# A nanobody against a bacterial DUF3151 protein

A tryptophan in a loop is the most distinctive residue of this site on a bacterial DUF3151 domain-containing protein. The site also includes helices bearing leucines, an isoleucine and arginines. All structures and binding outcomes here are computational estimates, and none has been measured.

Target: MAKDPSDVSAPDQENAGEGVVLADSSVISALSAQGREHFNDVAKDHLNSPLVWALLAEGALLTGSESSDMAAYSYASTGVFLGRQLLEEAGWEPGDTLLWQHLPNQGLIRAMRARAQAARRLGAEEESTQLWADLEELCPDLPQ

Starting nanobody: EVQLVESGGGLVQAGGSLRLSCVASGISFEDSFVAWYRQPPGNERDWVATIFGTTPAYADSVKGRFTVSRDNAKNTLYLQMNSLEPEDTATYYCWDFQRDIWGQGTLVTVSS

Predicted starting complex, target first:
């Protein structure tokens, strides 16, 4: 009952209007339970989560120094790498969407956005422009 | 400038209810990781509840009694506190994780 394989549906027809949903781990409870401690302690327990890396990148961008922008780029690139693995595991095909409204998707989406922002600050304008274009195509409901 | 402003605190008898609000300016709550914390007198701040996307999470001490929610149109985070006990007495804060910004706090006092 609890492990019924029939719960794994054929994705393409049912997901056409809602897009793909990634299997990113939820770290919200872990962040909240240990939030009085530094975020890095939580991150150590969830190194495979694109969301963890995206949040680190976003924090580094808010600091705003060149060294923190370099860190943000690195953190965001890690999140993108991990998130693209989740895309492959979810059966994503070019043209499929990844909706912001699904929390497990936000890790990859946030990582791509953070990487684009860091790239622009670091002078990699062409990379930044391409990442924003990819993101607009991938995530039509991204908040603006 | 980013600002978080809490309100709704006050004096309430044990068993009573209060609803706290946190209004944000300069950020969108839909894009933010925002949480409720509380600081009992003479103690450290403790996590209370978080909402991220549509998924709430609660500290064990408040689960079943408190409900976190938000209204994106009003850019407001809410904390509905029911079945209050004297141990819930604290200054309640909202907190933006990304910016490490706290509101000024709103005092809740639960009398026996």
């Amino acid at each position: 009952m609890a492990k019924d394989p029939s719960d794994v549906s054929a994705p393409d027809q049912e997901n056409a209007g809602e897009g793909v949903v990634l299997a990113d781990s939820s770290v919200i409870s872990a962040l909240s339970a240990q939030g009085r401690e530094h975020f890095n302690d939580v991150a150590k327990d969830h190194l495979n989560s694109p969301l963890v890396w995206a949040l680190l990148a976003e924090g580094a961008l808010l600091t705003g120094s060149e060294s923190s922008d370099m860190a943000a780029y690195s953190y965001a690139s890690t999140g993108v790498f991990l998130g693209r693995q989740l895309l492959e595991e979810a059966g994503w095909e070019p043209g499929d969407t990844l909706l912001w409204q699904h929390l497990p998707n936000q890790g990859l989406i946030r990582a791509m956005r953070a990487r684009a922002q860091a790239a622009r600050r670091l002078g990699a304008e062409e990379e930044s422009t391409q990442l924003w274009a990819d993101l607009e195509e991938l995530c039509p409901d991204l908040p603006q | 400038e980013v600002q978080l402003v809490e309100s709704g605190g006050g004096l309430v008898q044990a068993g009573g209810s209060l609803r706290l609000s946190c209004v944000a300016s300069g950020i969108s709550f839909e894009d933010s990781f925002v949480a409720w914390y509380r600081q009992p007198p003479g103690n450290e701040r403790d996590w209370v509840a978080t909402i991220f996307g549509t998924t709430p999470a609660y500290a064990d001490s408040v689960k079943g009694r408190f409900t976190v929610s938000r209204d994106n149109a009003k850019n407001t985070l809410y904390l509905q506190m029911n079945s209050l006990e004297p141990e819930d007495t604290a200054t309640y804060y909202c907190w933006d994780f990304q910016r490490d910004i706290w509101g000024q706090g709103t005092l809740v006092t639960v009398s026996s």

Residues are numbered sequentially along each chain, not by an antibody convention. Every substitution is in the nanobody and is made on the current lead, the best design so far.

## 1. Aspartate 31 to isoleucine

Asp31, in CDR1, forms salt bridges with target Arg110 and Arg113, and its backbone hydrogen-bonds to Arg110. Changing it to isoleucine is predicted to impair binding. No reliable pose emerges, probably because a hydrocarbon side chain cannot pair with the arginines.

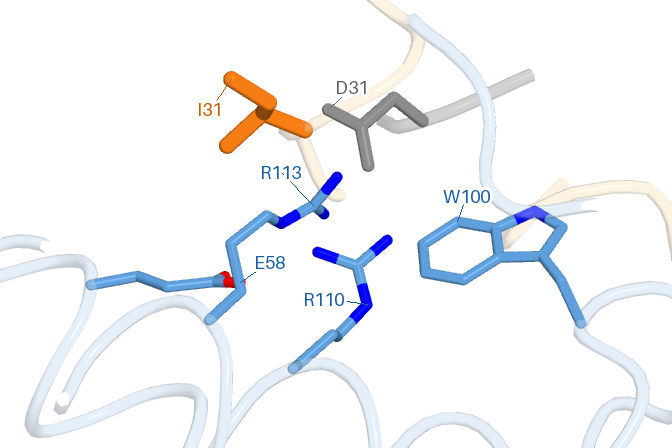
Aspartate 31 to isoleucine near Arg110 and Arg113, with the old side chain gray, the new one orange and target residues blue. In every panel, a dashed line is a polar contact in that particular model; the text goes by what most predictions agree on, which may be fewer bonds.

## 2. Aspartate 31 to tyrosine

Tyrosine now replaces the same arginine-paired aspartate. The design ranks lower, and its placement is uncertain. An aromatic ring can stack against arginine, but apparently does not make up for the lost charge.

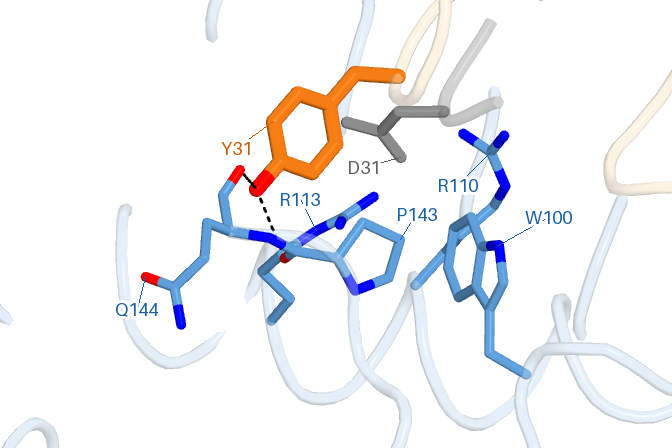
Aspartate 31 to tyrosine near target Trp100, Arg110 and Arg113.

## 3. Glutamate 30 to valine

Glu30, also in CDR1, rests against target Pro143. With valine here, computed binding goes down and no dependable pose is found. The short, branched side chain may lack the reach of glutamate.

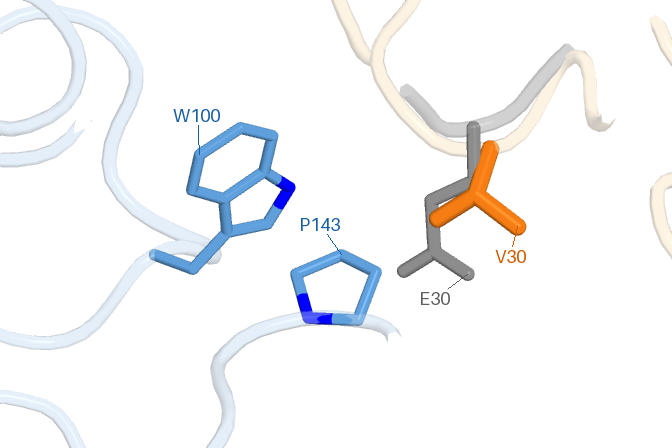
Glutamate 30 to valine, overlaid on the earlier pose near target Trp100 and Pro143.

## 4. Glutamine 98 to leucine

Gln98, in CDR3, hydrogen-bonds to target Glu58 and lies against Leu62. The leucine design ranks lower and has no convincing pose. Leucine could suit the nonpolar neighbor, but its side chain cannot donate a hydrogen bond.

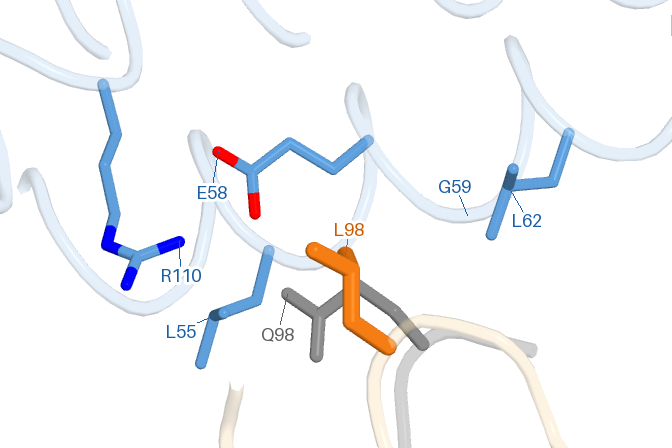
Glutamine 98 to leucine, overlaid on the earlier pose near target Glu58 and Leu62.

## 5. Aspartate 31 to glutamate, phenylalanine 52 to leucine

Asp31 pairs with both target arginines, while Phe52 in CDR2 nestles among target Ile28, Leu51, Leu103, Gln106 and Arg110. Together, the substitutions leave computed binding essentially unchanged, so the starting design remains the current lead.

Glu31 keeps the backbone hydrogen bond and the Arg113 salt bridge, loses the Arg110 bridge and reaches target Pro143. Leu52 retains only Ile28 and Leu103, while framework Trp47 gains target Ser29. Gains may offset losses.

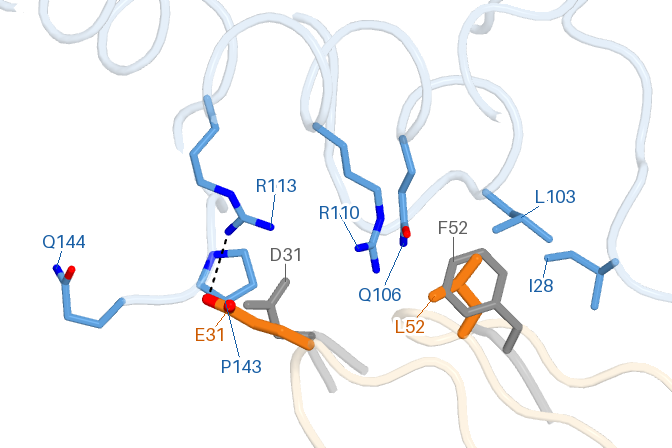
Both substitutions, at 31 and 52, near target Ile28, Leu103, Arg110 and Arg113.

## 6. Glutamate 30 to serine, alanine 57 to valine

Glu30 contacts target Pro143, and Ala57 in CDR2 only grazes target Ser29. The pair is predicted to improve binding greatly, and this design becomes the current lead.

Ser30 hardly reaches Pro143, but Val57 settles against Ser29. Nanobody Gln98 gains a hydrogen bond to the backbone of target Leu55, while Phe97 loses contact with that leucine. Valine may fill space that alanine leaves open, though neither substitution is tested alone.

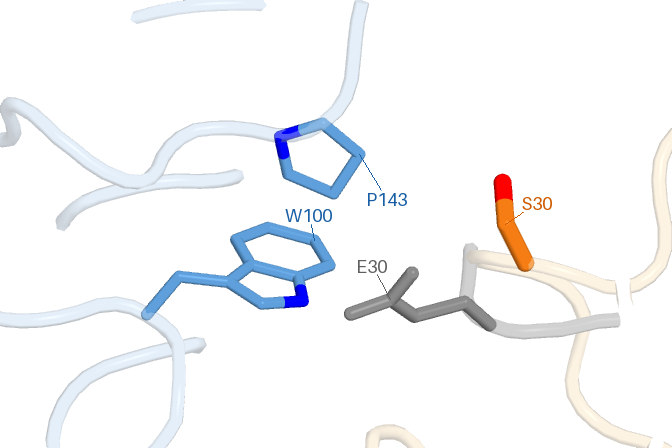
Glutamate 30 to serine near target Trp100 and Pro143.

## 7. Glycine 53 to leucine, glutamine 98 to lysine

Gly53 in CDR2 brushes target Gln106. Gln98 hydrogen-bonds to the backbone of target Leu55 and, through its own backbone, to Arg36. Computed binding goes down sharply, with no reliable pose. Leucine may crowd the space beside glycine, or lysine may be a poor stand-in for the amide.

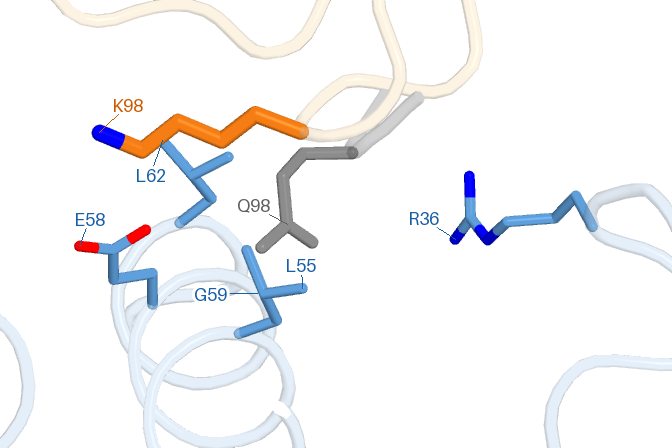
Glutamine 98 to lysine near target Arg36, Leu55 and Glu58.

## 8. Threonine 54 to glycine, aspartate 100 to glutamate

Thr54 in CDR2 hydrogen-bonds to the backbone of target Gln101, and Asp100 in CDR3 lies against target Arg36. This design ranks far lower and cannot be placed with confidence. Glycine removes a hydrogen-bonding side chain and glutamate extends the charge outward; either could be responsible.

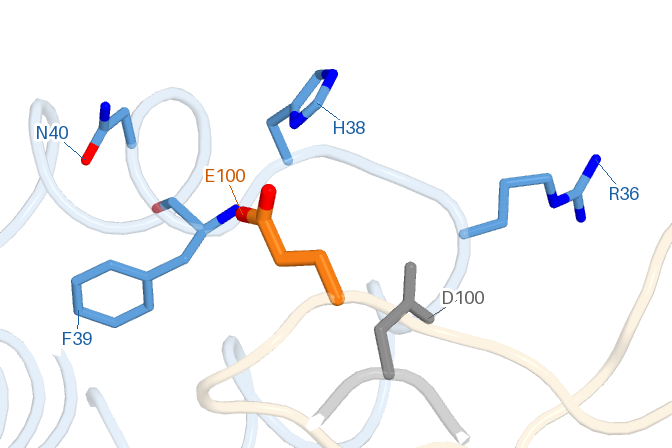
Aspartate 100 to glutamate near target Arg36 and Phe39.

## 9. Glutamine 98 to isoleucine

Isoleucine replaces the glutamine that bonds to target Arg36 and the Leu55 backbone. It is predicted to impair binding severely, and no trustworthy pose results. Leucine, lysine and isoleucine all lack glutamine's neutral amide, which may be what this position needs.

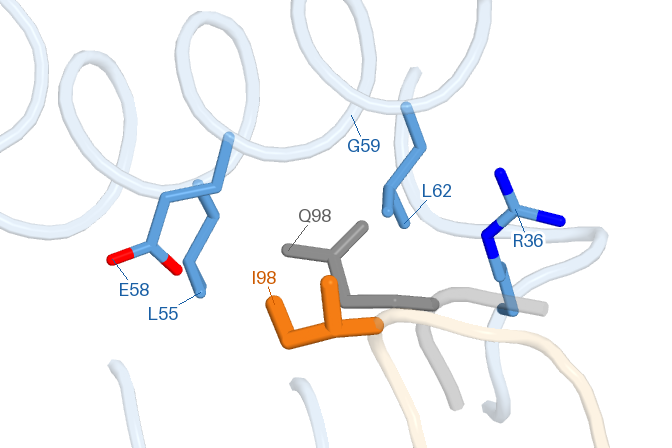
Glutamine 98 to isoleucine near target Arg36, Leu55 and Leu62.

## 10. Aspartate 31 to glutamate, phenylalanine 52 to leucine

This pair returns on the current lead. Here Asp31 touches target Trp100, bridges to Arg113 and bonds through its backbone to Arg110, while Phe52 has the same neighbors as before. The design ranks lower.

Glu31 keeps both polar interactions but loses Trp100. Leu52 retains all the ring's partners, and nanobody Phe33 and Phe97 gain target Leu55. The contacts do not readily explain the decline, but a pair that is neutral in one background can be costly in another.

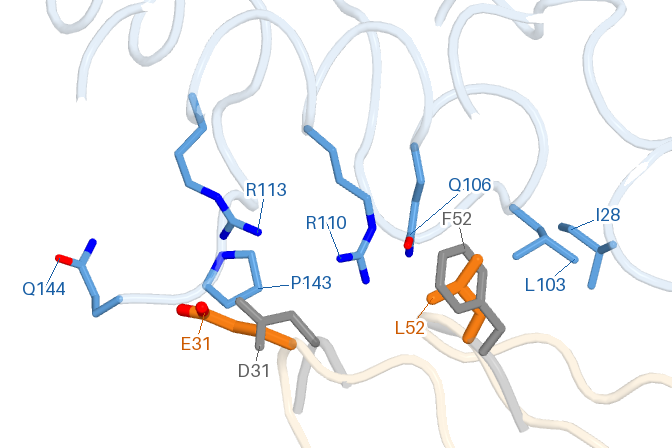
Both substitutions, at 31 and 52, near target Ile28, Gln106, Arg110 and Arg113.

## 11. Glycine 53 to glutamate, phenylalanine 97 to histidine

Gly53 skims target Gln106. Phe97 in CDR3 sits against target Leu31, Arg36 and Phe39, and its backbone bonds to Arg36. Computed binding goes down steeply, leaving the pose unresolved. The smaller, more polar histidine may suit this largely nonpolar patch poorly, or position 53 may have no room for a side chain.

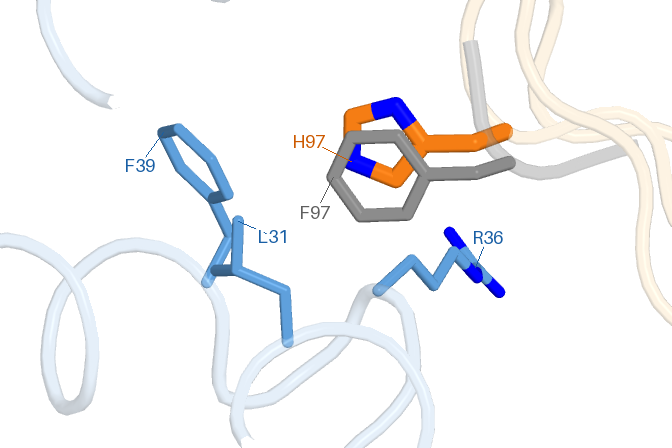
Phenylalanine 97 to histidine near target Leu31, Arg36 and Phe39.

## 12. Threonine 54 to aspartate, proline 56 to glutamate

Thr54 bonds to the backbone of target Gln101, whereas Pro56, also in CDR2, has no consistent partner. The design ranks higher and becomes the current lead.

Asp54 lies against target Gln101 and His102, hydrogen-bonds to His102 and the Leu103 backbone, and makes a backbone-to-backbone bond with Gln101. Glu56 finds no lasting contact, and Val57 loosens from target Ser29. The aspartate's network is a plausible explanation, although removing proline could also reshape the loop.

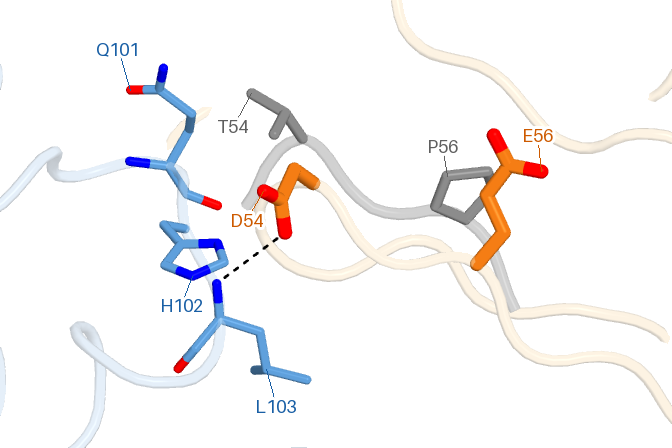
Threonine 54 to aspartate and proline 56 to glutamate, with target Gln101, His102 and Leu103.

## 13. Valine 57 to threonine, aspartate 100 to glutamate

Val57 now only skirts target Ser25, Ile28 and Ser29, and Asp100 rests on target Arg36. The two substitutions are predicted to impair binding heavily, and the model gives no firm pose. Glu100 also appears in design 8, which casts suspicion on its extra length without isolating it.

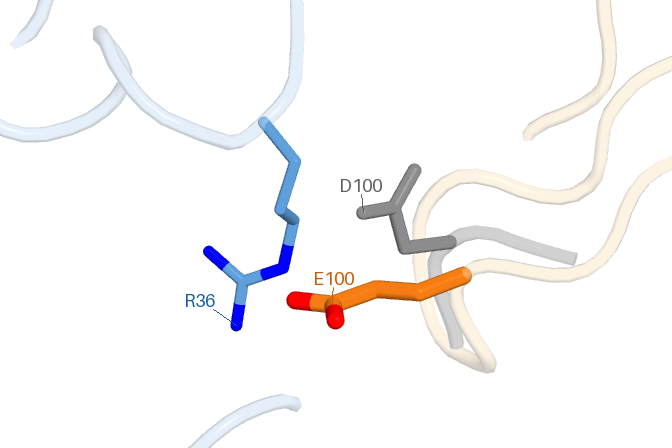
Aspartate 100 to glutamate, overlaid on the earlier pose near target Arg36.

## 14. Phenylalanine 33 to tyrosine, valine 57 to glutamate

Phe33 in CDR1 contacts target Ile28, Leu31 and Leu55, while Val57 lightly touches the helix around target Ser29. The design ranks much lower, with an uncertain pose. A hydroxyl among nonpolar side chains could be costly, as could a charge in place of valine.

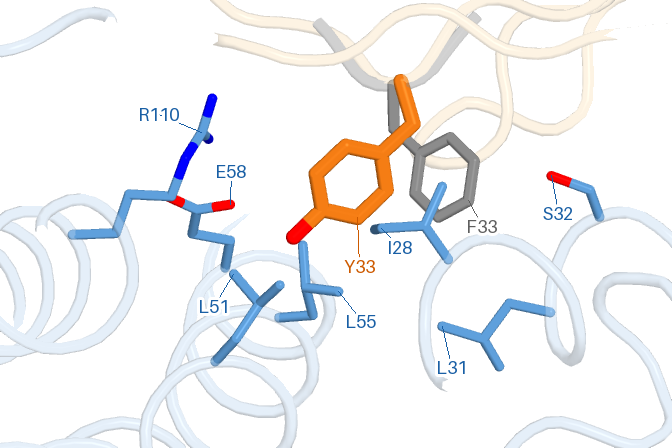
Phenylalanine 33 to tyrosine, overlaid on the earlier pose near target Ile28, Leu31 and Leu55.

## 15. Phenylalanine 52 to methionine

Phe52 is surrounded by target Ile28, Leu51, Leu55, Leu103 and Arg110. With methionine, computed binding goes down markedly.

Met52 reaches only Ile28, Leu103 and Gln106. Nanobody Phe97 gains target Leu55, but Trp47, Thr50 and Asp54 lose their packing against target Ser29, Ile28 and His102, respectively. A flexible chain probably fills this hollow less well than a rigid ring or a branched leucine.

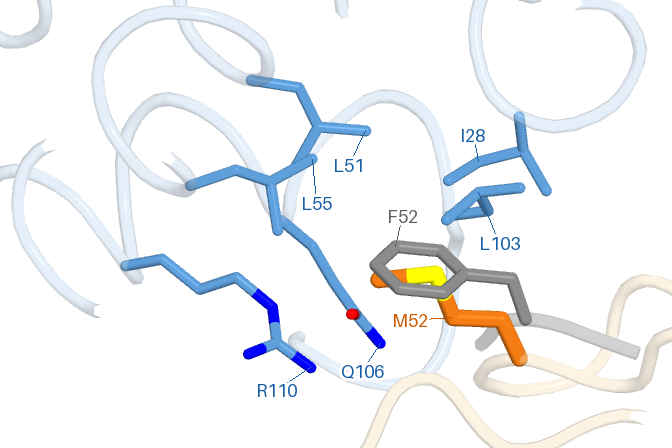
Phenylalanine 52 to methionine near target Ile28, Leu51, Leu55 and Leu103.

## 16. Serine 30 to glutamate

Ser30 makes only glancing contact with target Trp100. Restoring the original glutamate is predicted to improve binding, and this design becomes the current lead.

Glu30 lies against both Trp100 and Pro143, probably because it reaches farther than serine or valine. This suggests that the gain in design 6 owes more to Val57, although the background has since changed.

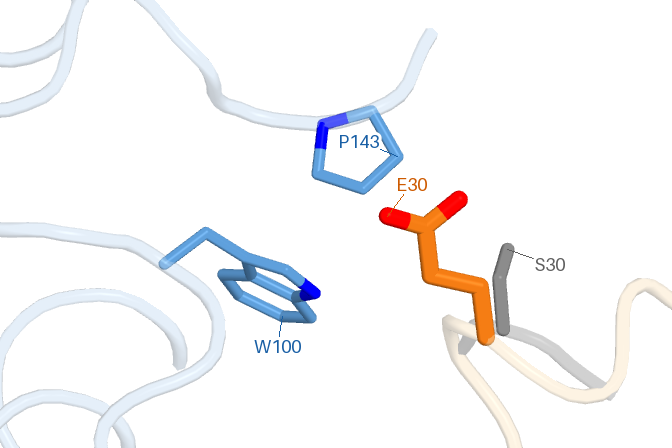
Serine 30 to glutamate near target Trp100 and Pro143.

## 17. Aspartate 54 to glutamate

Asp54 hydrogen-bonds with target Gln101, His102 and Leu103. The glutamate design ranks far lower. Glu54 merely rests on Gln101, with all those bonds gone. The charge is the same, so the extra methylene probably carries the carboxylate out of position.

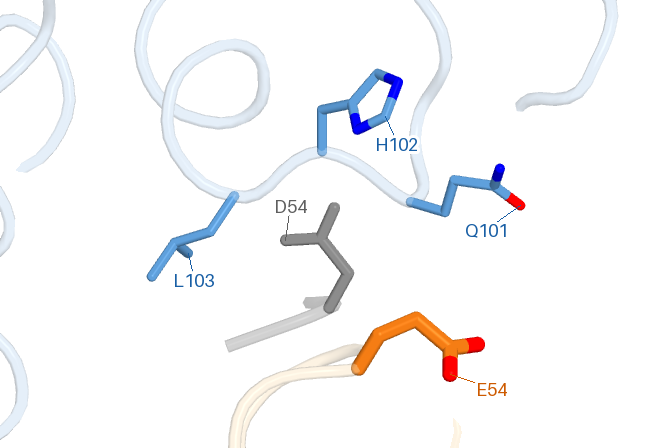
Aspartate 54 to glutamate near target Gln101, His102 and Leu103.

## The final design and what the target wants

Design 16 is the best overall. It ranks far higher than the start and has a confidently predicted interface. Its net substitutions are threonine 54 to aspartate, proline 56 to glutamate and alanine 57 to valine.

Final nanobody: EVQLVESGGGLVQAGGSLRLSCVASGISFEDSFVAWYRQPPGNERDWVATIFGDTEVYADSVKGRFTVSRDNAKNTLYLQMNSLEPEDTATYYCWDFQRDIWGQGTLVTVSS

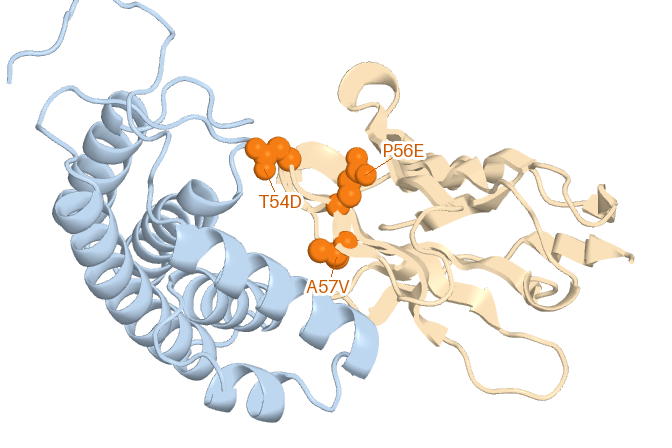
The final complex, with the target pale blue, the nanobody pale orange and side chains that differ from the start as orange spheres.

The predictions favor a nonpolar center edged by precisely placed polar groups. Nanobody Phe33, Phe52 and Phe97 cover the target's hydrophobic helical residues, with the ring at 52 having the most direct support. Around them, the favored residues are Asp31 facing target Arg110 and Arg113, Asp54 against target Gln101 to Leu103, and Gln98 bonding to the target's Leu55 backbone. A long Glu30 suits target Trp100 and Pro143. Val57 and Glu56 are retained, though neither is tested alone.

The predictions disfavor uncharged replacements at 31, short side chains at 30, aliphatic ones at 98, methionine at 52 and a longer acid at 54. Gly53 and Asp100 are also best kept, on weaker evidence from paired substitutions.